The target, an N-acetyltransferase domain-containing protein from Actinomycetes: MPQRDQENVAVRRADRPGDLGWVVMAHGETYDQQFGWNTDFEALVARIVADYAARHDPAREAGWIAEADGRRVGCVFLVAGDRPEVAKLRILLVTPRGRGLGLGTRLVGECLAFAREAGYQQVTLWTNDVLVAARRIYQSFGFTLADEAHHHSYGQDLVGQNWTLDLRPGPPR

The starting design, a 63-residue minibinder with three helices: RRRFTKEEIFAMAMRNLAAIARGERGSEEAMRRYRRALREAERRFSRREMRRLMEELAKIMGL

Backbone model:
Amino acid sequence: MPQRDQENVAVRRADRPGDLGWVVMAHGETYDQQFGWNTDFEALVARIVADYAARHDPAREAGWIAEADGRRVGCVFLVAGDRPEVAKLRILLVTPRGRGLGLGTRLVGECLAFAREAGYQQVTLWTNDVLVAARRIYQSFGFTLADEAHHHSYGQDLVGQNWTLDLRPGPPR
Amino acid sequence: RRRFTKEEIFAMAMRNLAAIARGERGSEEAMRRYRRALREAERRFSRREMRRLMEELAKIMGL
Repeated sequence: MPQRDQENVAVRRADRPGDLGWVVMAHGETYDQQFGWNTDFEALVARIVADYAARHDPAREAGWIAEADGRRVGCVFLVAGDRPEVAKLRILLVTPRGRGLGLGTRLVGECLAFAREAGYQQVTLWTNDVLVAARRIYQSFGFTLADEAHHHSYGQDLVGQNWTLDLRPGPPR
Repeated sequence: RRRFTKEEIFAMAMRNLAAIARGERGSEEAMRRYRRALREAERRFSRREMRRLMEELAKIMGL
């Protein structure tokens, strides 16, 4: 047995009953504990997840679940953005139990691989300045802060930030 | 003024969720105002307007 006393980890599609409900619960619990983002935040996540479930195009949009020892410990989604060539990465979470296992990086990697396979030329995301761990992962993949107009988009005192990654391949060798 | 405009409701939701996200002092008041704005939006916004509001709120929370 390759991992007798260690966590068995996996990343899979978010396509089983209970996956979407877990996403809502995990966001609610984790960010209440971490930031005090109460049931108002959880309700916002629930609306986003319900919209995804009702509307997503599986050829262009997908979700992933990270597991450790058979438990759900992380998620991410890739959805269509405002333009056909642009995708949006959203709802990235690794719970405290899933941290230290490289799962955030693995989730983003799966998401970007899907985005490339689906033919997108750019991935965008929104984050905020209190989500430091997620931002470090995005930076490690080469995401950069969008131009100053997007940086200031919500009243200059808002915490939201827009980050982008160009997926287009470099010139051929 | 007895009743907020739709634009005021939108701004109330945005401003107060941002305060919650930053963990600012007085977050209980921000929570009450946010919930008030959402209740008003539920009563008065069209489905399209509500979807737009949810997308903008998601940006604030990094969702």

The site includes a target helix bearing Asp40, Phe41, Leu44 and Arg47, strand residues Arg90 and Trp126, and loops around Trp37, Asn128 and Tyr154 to Gly160. All structures and outcomes here are computed, so every binding effect is a prediction.

Each variant is built on the current lead, the best design so far. Swaps are in the binder, and the residues they contact are the target's.

Tyr34, in the second helix, rests against Asp40. Would you expect Y34F to bind less well than the current lead?

Result: Yes, far weaker binding is expected, and no reliable pose emerges. Only a hydroxyl is lost, which suggests that a polar ring tip suits this acidic neighborhood.

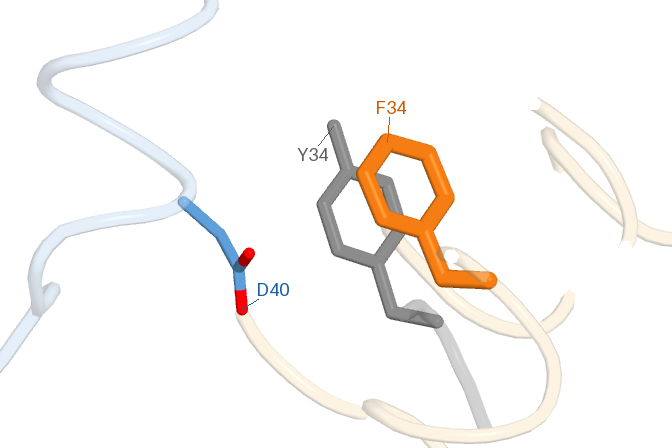
Y34F beside Asp40, with the old side chain gray, the new one orange and target residues blue. Each close-up shows one of several predicted models, with close polar atoms joined by dashes; a bond that most other predictions lack is treated as absent in the text.

Arg35 forms a salt bridge with Asp40, while Met61 lies against Trp37, Phe41 and Leu44. What does R35Y/M61Y do to complex formation?

Result: It is predicted to be disfavored. Tyr61 keeps the same partners, but Tyr35 only grazes Asp40, and the binder's Leu63 loses its backbone hydrogen bond to Ile91. A new salt bridge from binder Glu55 to Arg90 apparently cannot compensate.

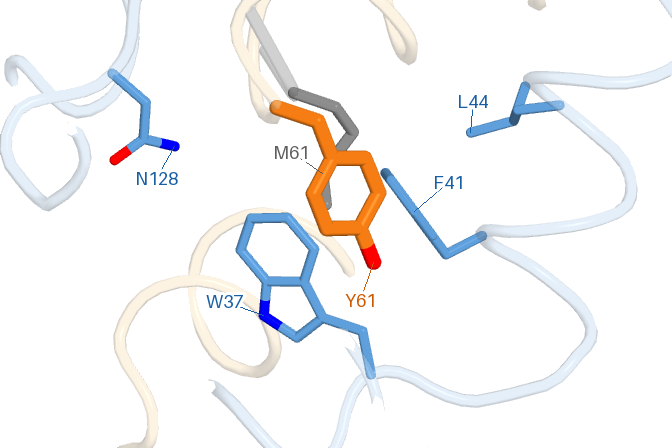
M61Y with Trp37, Phe41, Leu44 and Asn128.

Arg22 pairs with Asp129 and touches Val159, and Met54 leans on Arg47. Claim: R22H/M54W is a better binder. Agree or disagree?

Result: Disagree; predicted binding is far worse, with no dependable pose. Histidine's shorter reach and weaker charge, or tryptophan's bulk, could be responsible.

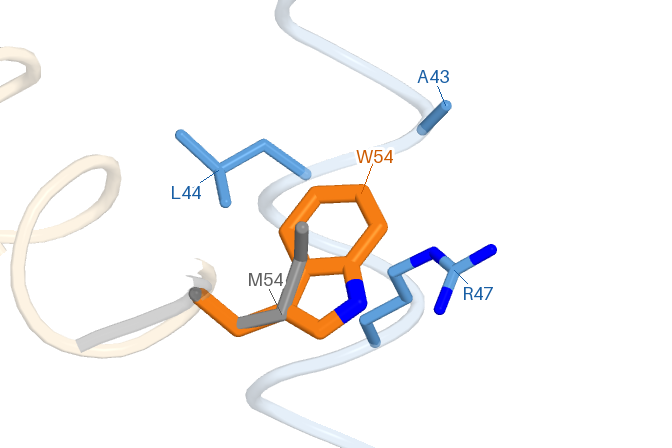
M54W near Leu44 and Arg47, laid onto the lead's pose.

Leu17 brushes Leu44, and Ala58 brushes Leu44, Ile48 and Arg90. Should we anticipate weaker binding from L17F/A58R?

Result: Yes, much weaker binding is anticipated, and the placement is uncertain. A long, positive side chain may fit poorly between greasy residues and Arg90, though the swaps cannot be separated here.

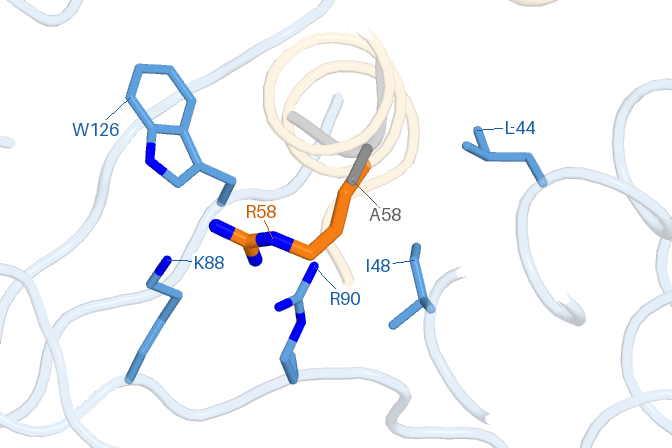
A58R near Leu44, Ile48, Arg90 and Trp126, laid onto the lead's pose.

Next to Ala58, Leu57 also meets Leu44. How does L57M/A58V affect the complex?

Result: The complex is predicted to be less favorable. The pose shifts, bringing Met57 to Trp37 and Val58 to Trp37, Phe41 and Leu44. The binder gains contact with target Phe35 but gives up packing on Tyr154, Val159 and Asp40. Branched valine may need more room than the original pose allows.

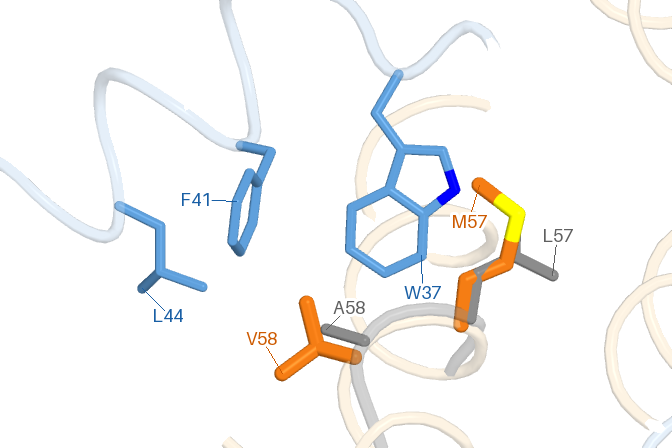
L57M/A58V with Trp37, Phe41 and Leu44, the old binder laid onto the new pose.

Met31 lightly touches Asn38 and Asp40. Suppose M31F/L57F, which also replaces that leucine on Leu44, is claimed to bind better. Do you agree?

Result: Disagree; it is modeled to bind worse. Phe31 settles against Trp37, Asn38 and Asp40, and Phe57 stays on Leu44. But the pose moves and the binder's Arg35 stops packing on Asp40, perhaps displaced by the added bulk.

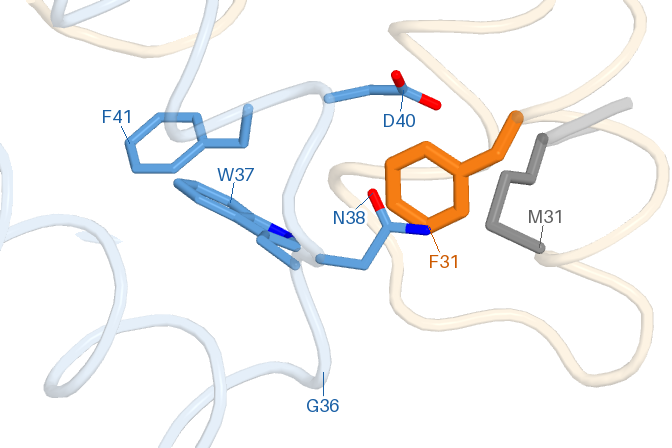
M31F with Trp37, Asn38, Asp40 and Phe41.

Arg51, in the third helix, sits close to the like-charged target Arg55. Would you expect R51I to weaken binding?

Result: Yes, weaker binding is expected. Ile51 finds no lasting partner, and the binder's Arg22 leaves Val159. The contacts do not explain why removing an apparent repulsion hurts.

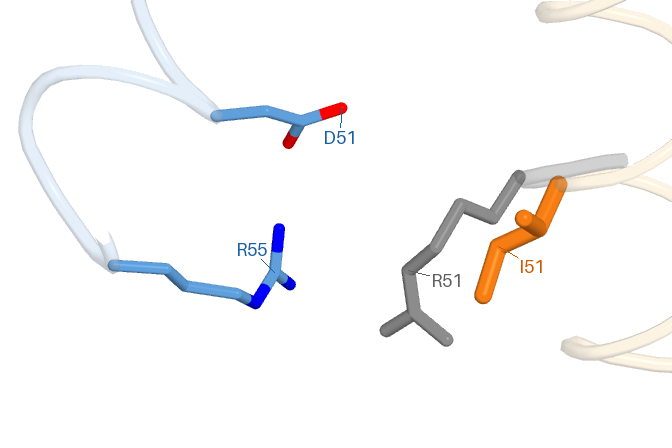
R51I near the target's Asp51 and Arg55.

The terminal Leu63 nestles among Phe41, Leu44, Val45, Ile48 and Ile91, with backbone hydrogen bonds to Arg90 and Ile91. What is your prediction for L63A?

Result: Complex formation is predicted to suffer, and no trustworthy pose remains. A methyl group probably cannot fill this hydrophobic pocket.

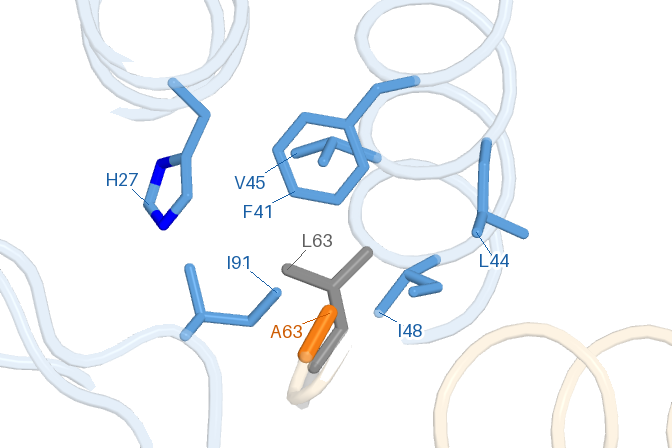
L63A among Phe41, Leu44, Val45, Ile48 and Ile91.

R35K changes the positive side chain that packs and pairs with Asp40. Claim: this improves binding. Agree or disagree?

Result: Disagree; predicted binding drops. Lys35 keeps the salt bridge, but neither it nor the binder's Tyr34 packs on Asp40, and new contacts elsewhere do not make up the difference. Arginine's broad, flat tip seems to supply more than charge.

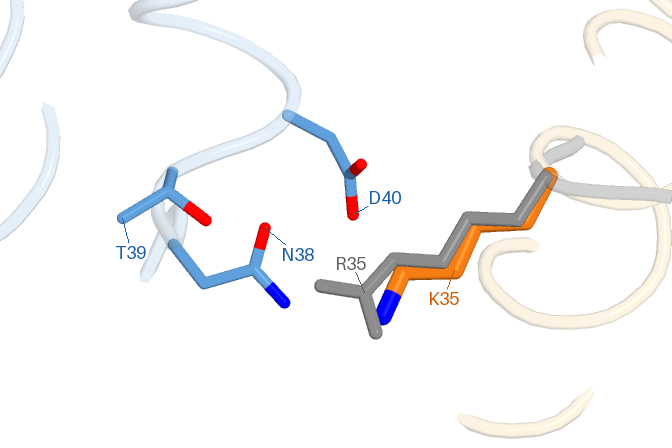
R35K with Asn38, Thr39 and Asp40.

Gly62, in the tail, skims Trp126, Thr127, Asn128 and Leu131. Would one anticipate poorer binding from G62L?

Result: Yes, poorer binding is anticipated. Leu62 reaches Phe41 and Ile91 in a shifted pose, where binder residues Arg22, Tyr34 and Arg35 lose their packing. Glycine's small size or flexibility may let the tail seat without moving the helices.

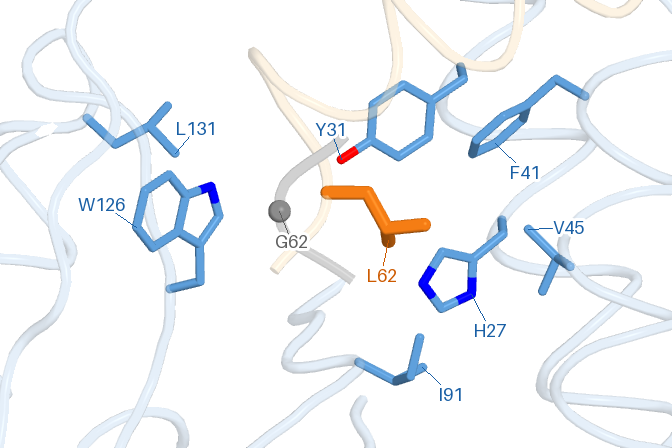
G62L with Phe41, Ile91, Trp126 and Leu131.

Glu56, in the third helix, has no consistent target partner. What happens to complex formation with E56R?

Result: It is predicted to be strongly disfavored, with no credible pose. Target contacts offer no explanation, although the charge reversal might unsettle an already arginine-rich binder.

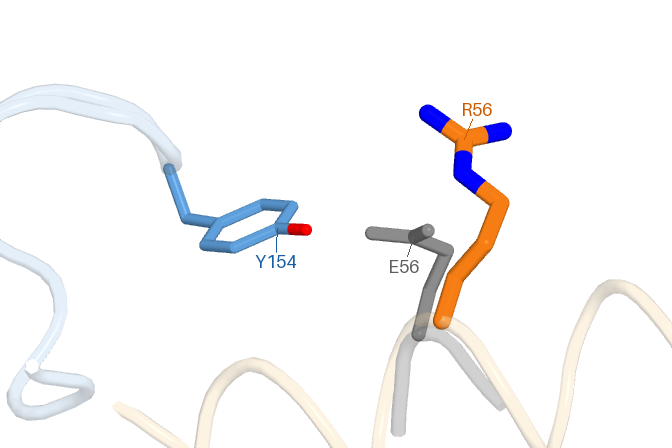
E56R near Tyr154, laid onto the lead's pose.

Ile20, in the first helix, only just reaches Trp37. Claim: I20M binds better. Agree or disagree?

Result: Agree, it is predicted to bind better and becomes the current lead. Met20 lies against Trp37, probably because its longer, unbranched chain can follow the face of the ring.

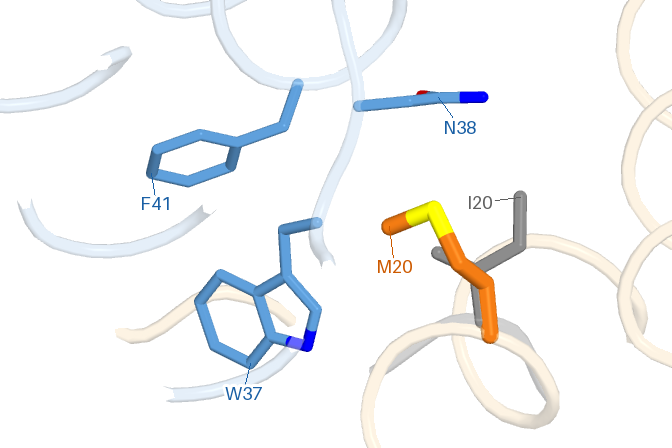
I20M with Trp37, Asn38 and Phe41.

In this lead, Leu57 contacts Leu44, while Ile60 touches Val159 and makes a backbone hydrogen bond to Asn128. Would you expect L57M/I60Q to bind less well?

Result: No, better binding is expected, and both swaps carry forward. Met57 stays on Leu44. Gln60 keeps the Asn128 bond, rests on Leu158 and hydrogen bonds to the backbone of Val159 and Gly160. Its amide plausibly satisfies loop groups that isoleucine cannot, though neither swap is tested alone.

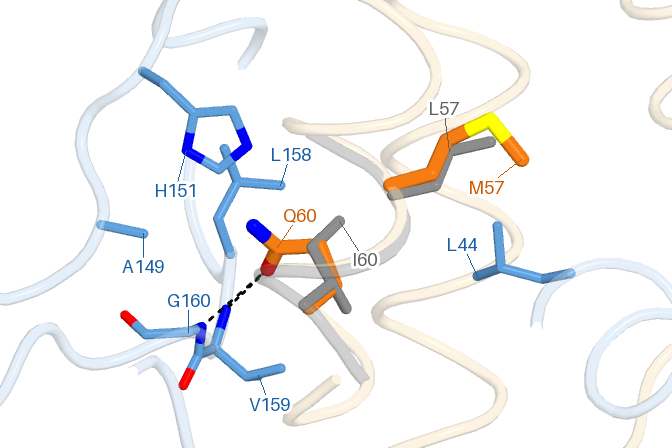
L57M/I60Q with Leu44, Leu158, Val159 and Gly160.

Ala11, in the first helix, now touches Tyr154, and Arg51 has no regular partner. How does A11E/R51Y affect complex formation?

Result: It is predicted to be much less favorable. The binder adopts a different pose, with Tyr51 against Leu44 and hydrogen bonded to Arg47, and Glu11 on Leu158, near the like-charged Asp157. The tyrosine may draw the binder into this poorer arrangement.

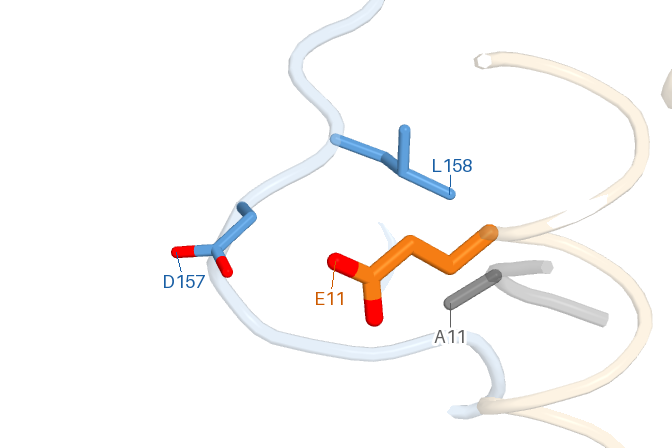
A11E with Asp157 and Leu158, the old binder laid onto the new pose.

With Ala11 on Tyr154 and Leu17 grazing Leu44, consider A11E/L17F. Claim: it beats the current lead. Agree or disagree?

Result: Agree, modeled binding improves, and both swaps are kept. Glu11 lies along Tyr154 and Gly155 with a backbone hydrogen bond to Gln156, while Phe17 covers Asp40 and Leu44. Binder Arg15 and Glu56 also gain loop contacts. The larger side chains appear to close gaps. Each featured in a poorer variant, which casts suspicion on R51Y and A58R, although the lead has also changed since A58R.

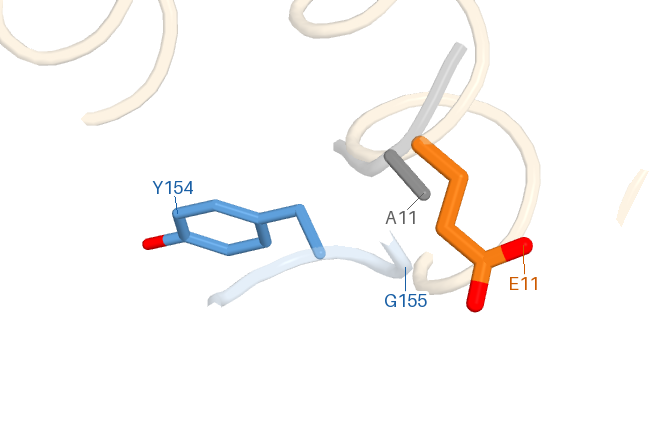
A11E with Tyr154 and Gly155.

Arg25, in a binder loop, brushes Gly36, and Lys59 lies on Trp126. Should we anticipate weaker binding from R25M/K59L?

Result: Yes, far weaker binding is anticipated, without a reliable pose. Leucine cannot offer tryptophan's ring a positive charge as lysine can, but losing Arg25 may matter too.

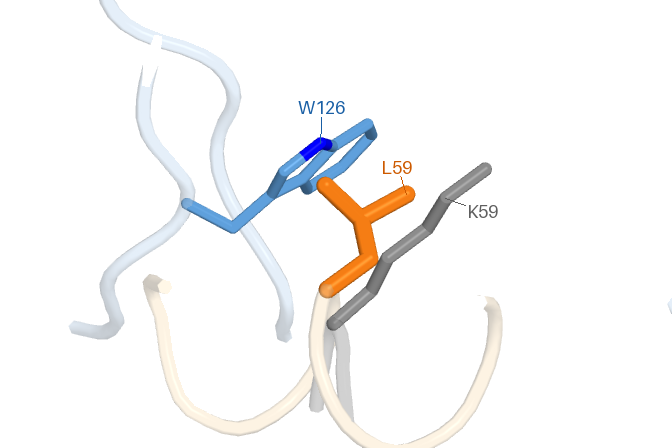
K59L beside Trp126, laid onto the lead's pose.

Met20 sits on Trp37, and Gln60 engages Asn128 and Leu158 to Gly160. What do you predict for M20L/Q60V?

Result: Complex formation is predicted to be heavily disfavored. Leu20 only skims Trp37 and Asp40, Val60 retains just the backbone bond to Asn128, and the binder's Glu56 leaves Tyr154. Shorter, branched side chains seem to lack the reach, and valine has no amide.

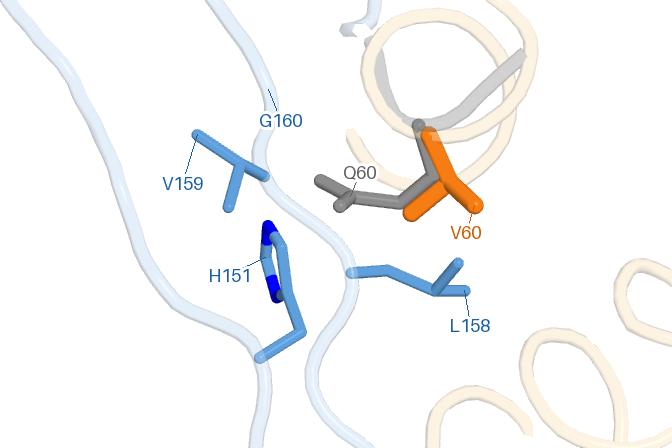
Q60V with His151, Leu158, Val159 and Gly160.

The best design overall is A11E/L17F/I20M/L57M/I60Q, with a confidently modeled interface and far better predicted binding than the start: RRRFTKEEIFEMAMRNFAAMARGERGSEEAMRRYRRALREAERRFSRREMRRLMEEMAKQMGL

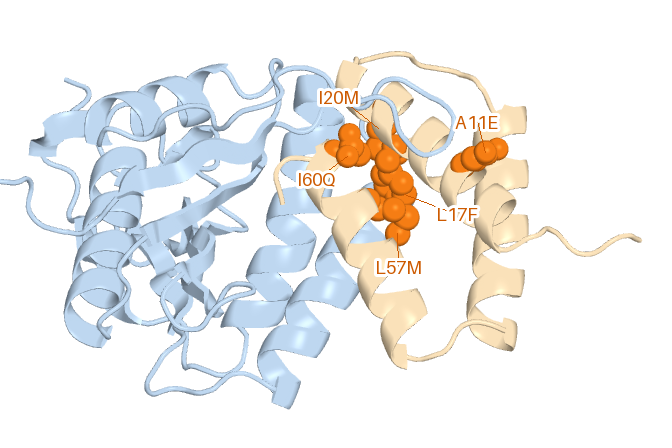
The final complex, target pale blue and binder pale orange, with changed side chains as orange spheres.

So what does this target want? The predictions favor hydrophobic cover for its helix and Trp37: binder Leu63 in the pocket, methionines at 20, 54, 57 and 61, and Phe17 over Leu44. Around target Asp40 they favor Tyr34 with its hydroxyl and Arg35 over lysine. Along the target's Tyr154 loop they favor long polar side chains, Glu11 and Gln60, though each arrived with a second swap.

They also favor keeping the binder's Arg51 and Glu56, for unclear reasons, and, more tentatively, Arg22 and Lys59. Avoid shrinking Leu63 or enlarging Gly62, and be wary of bulk at Ala58. Added contacts that shift the pose are consistently predicted to cost more than they gain.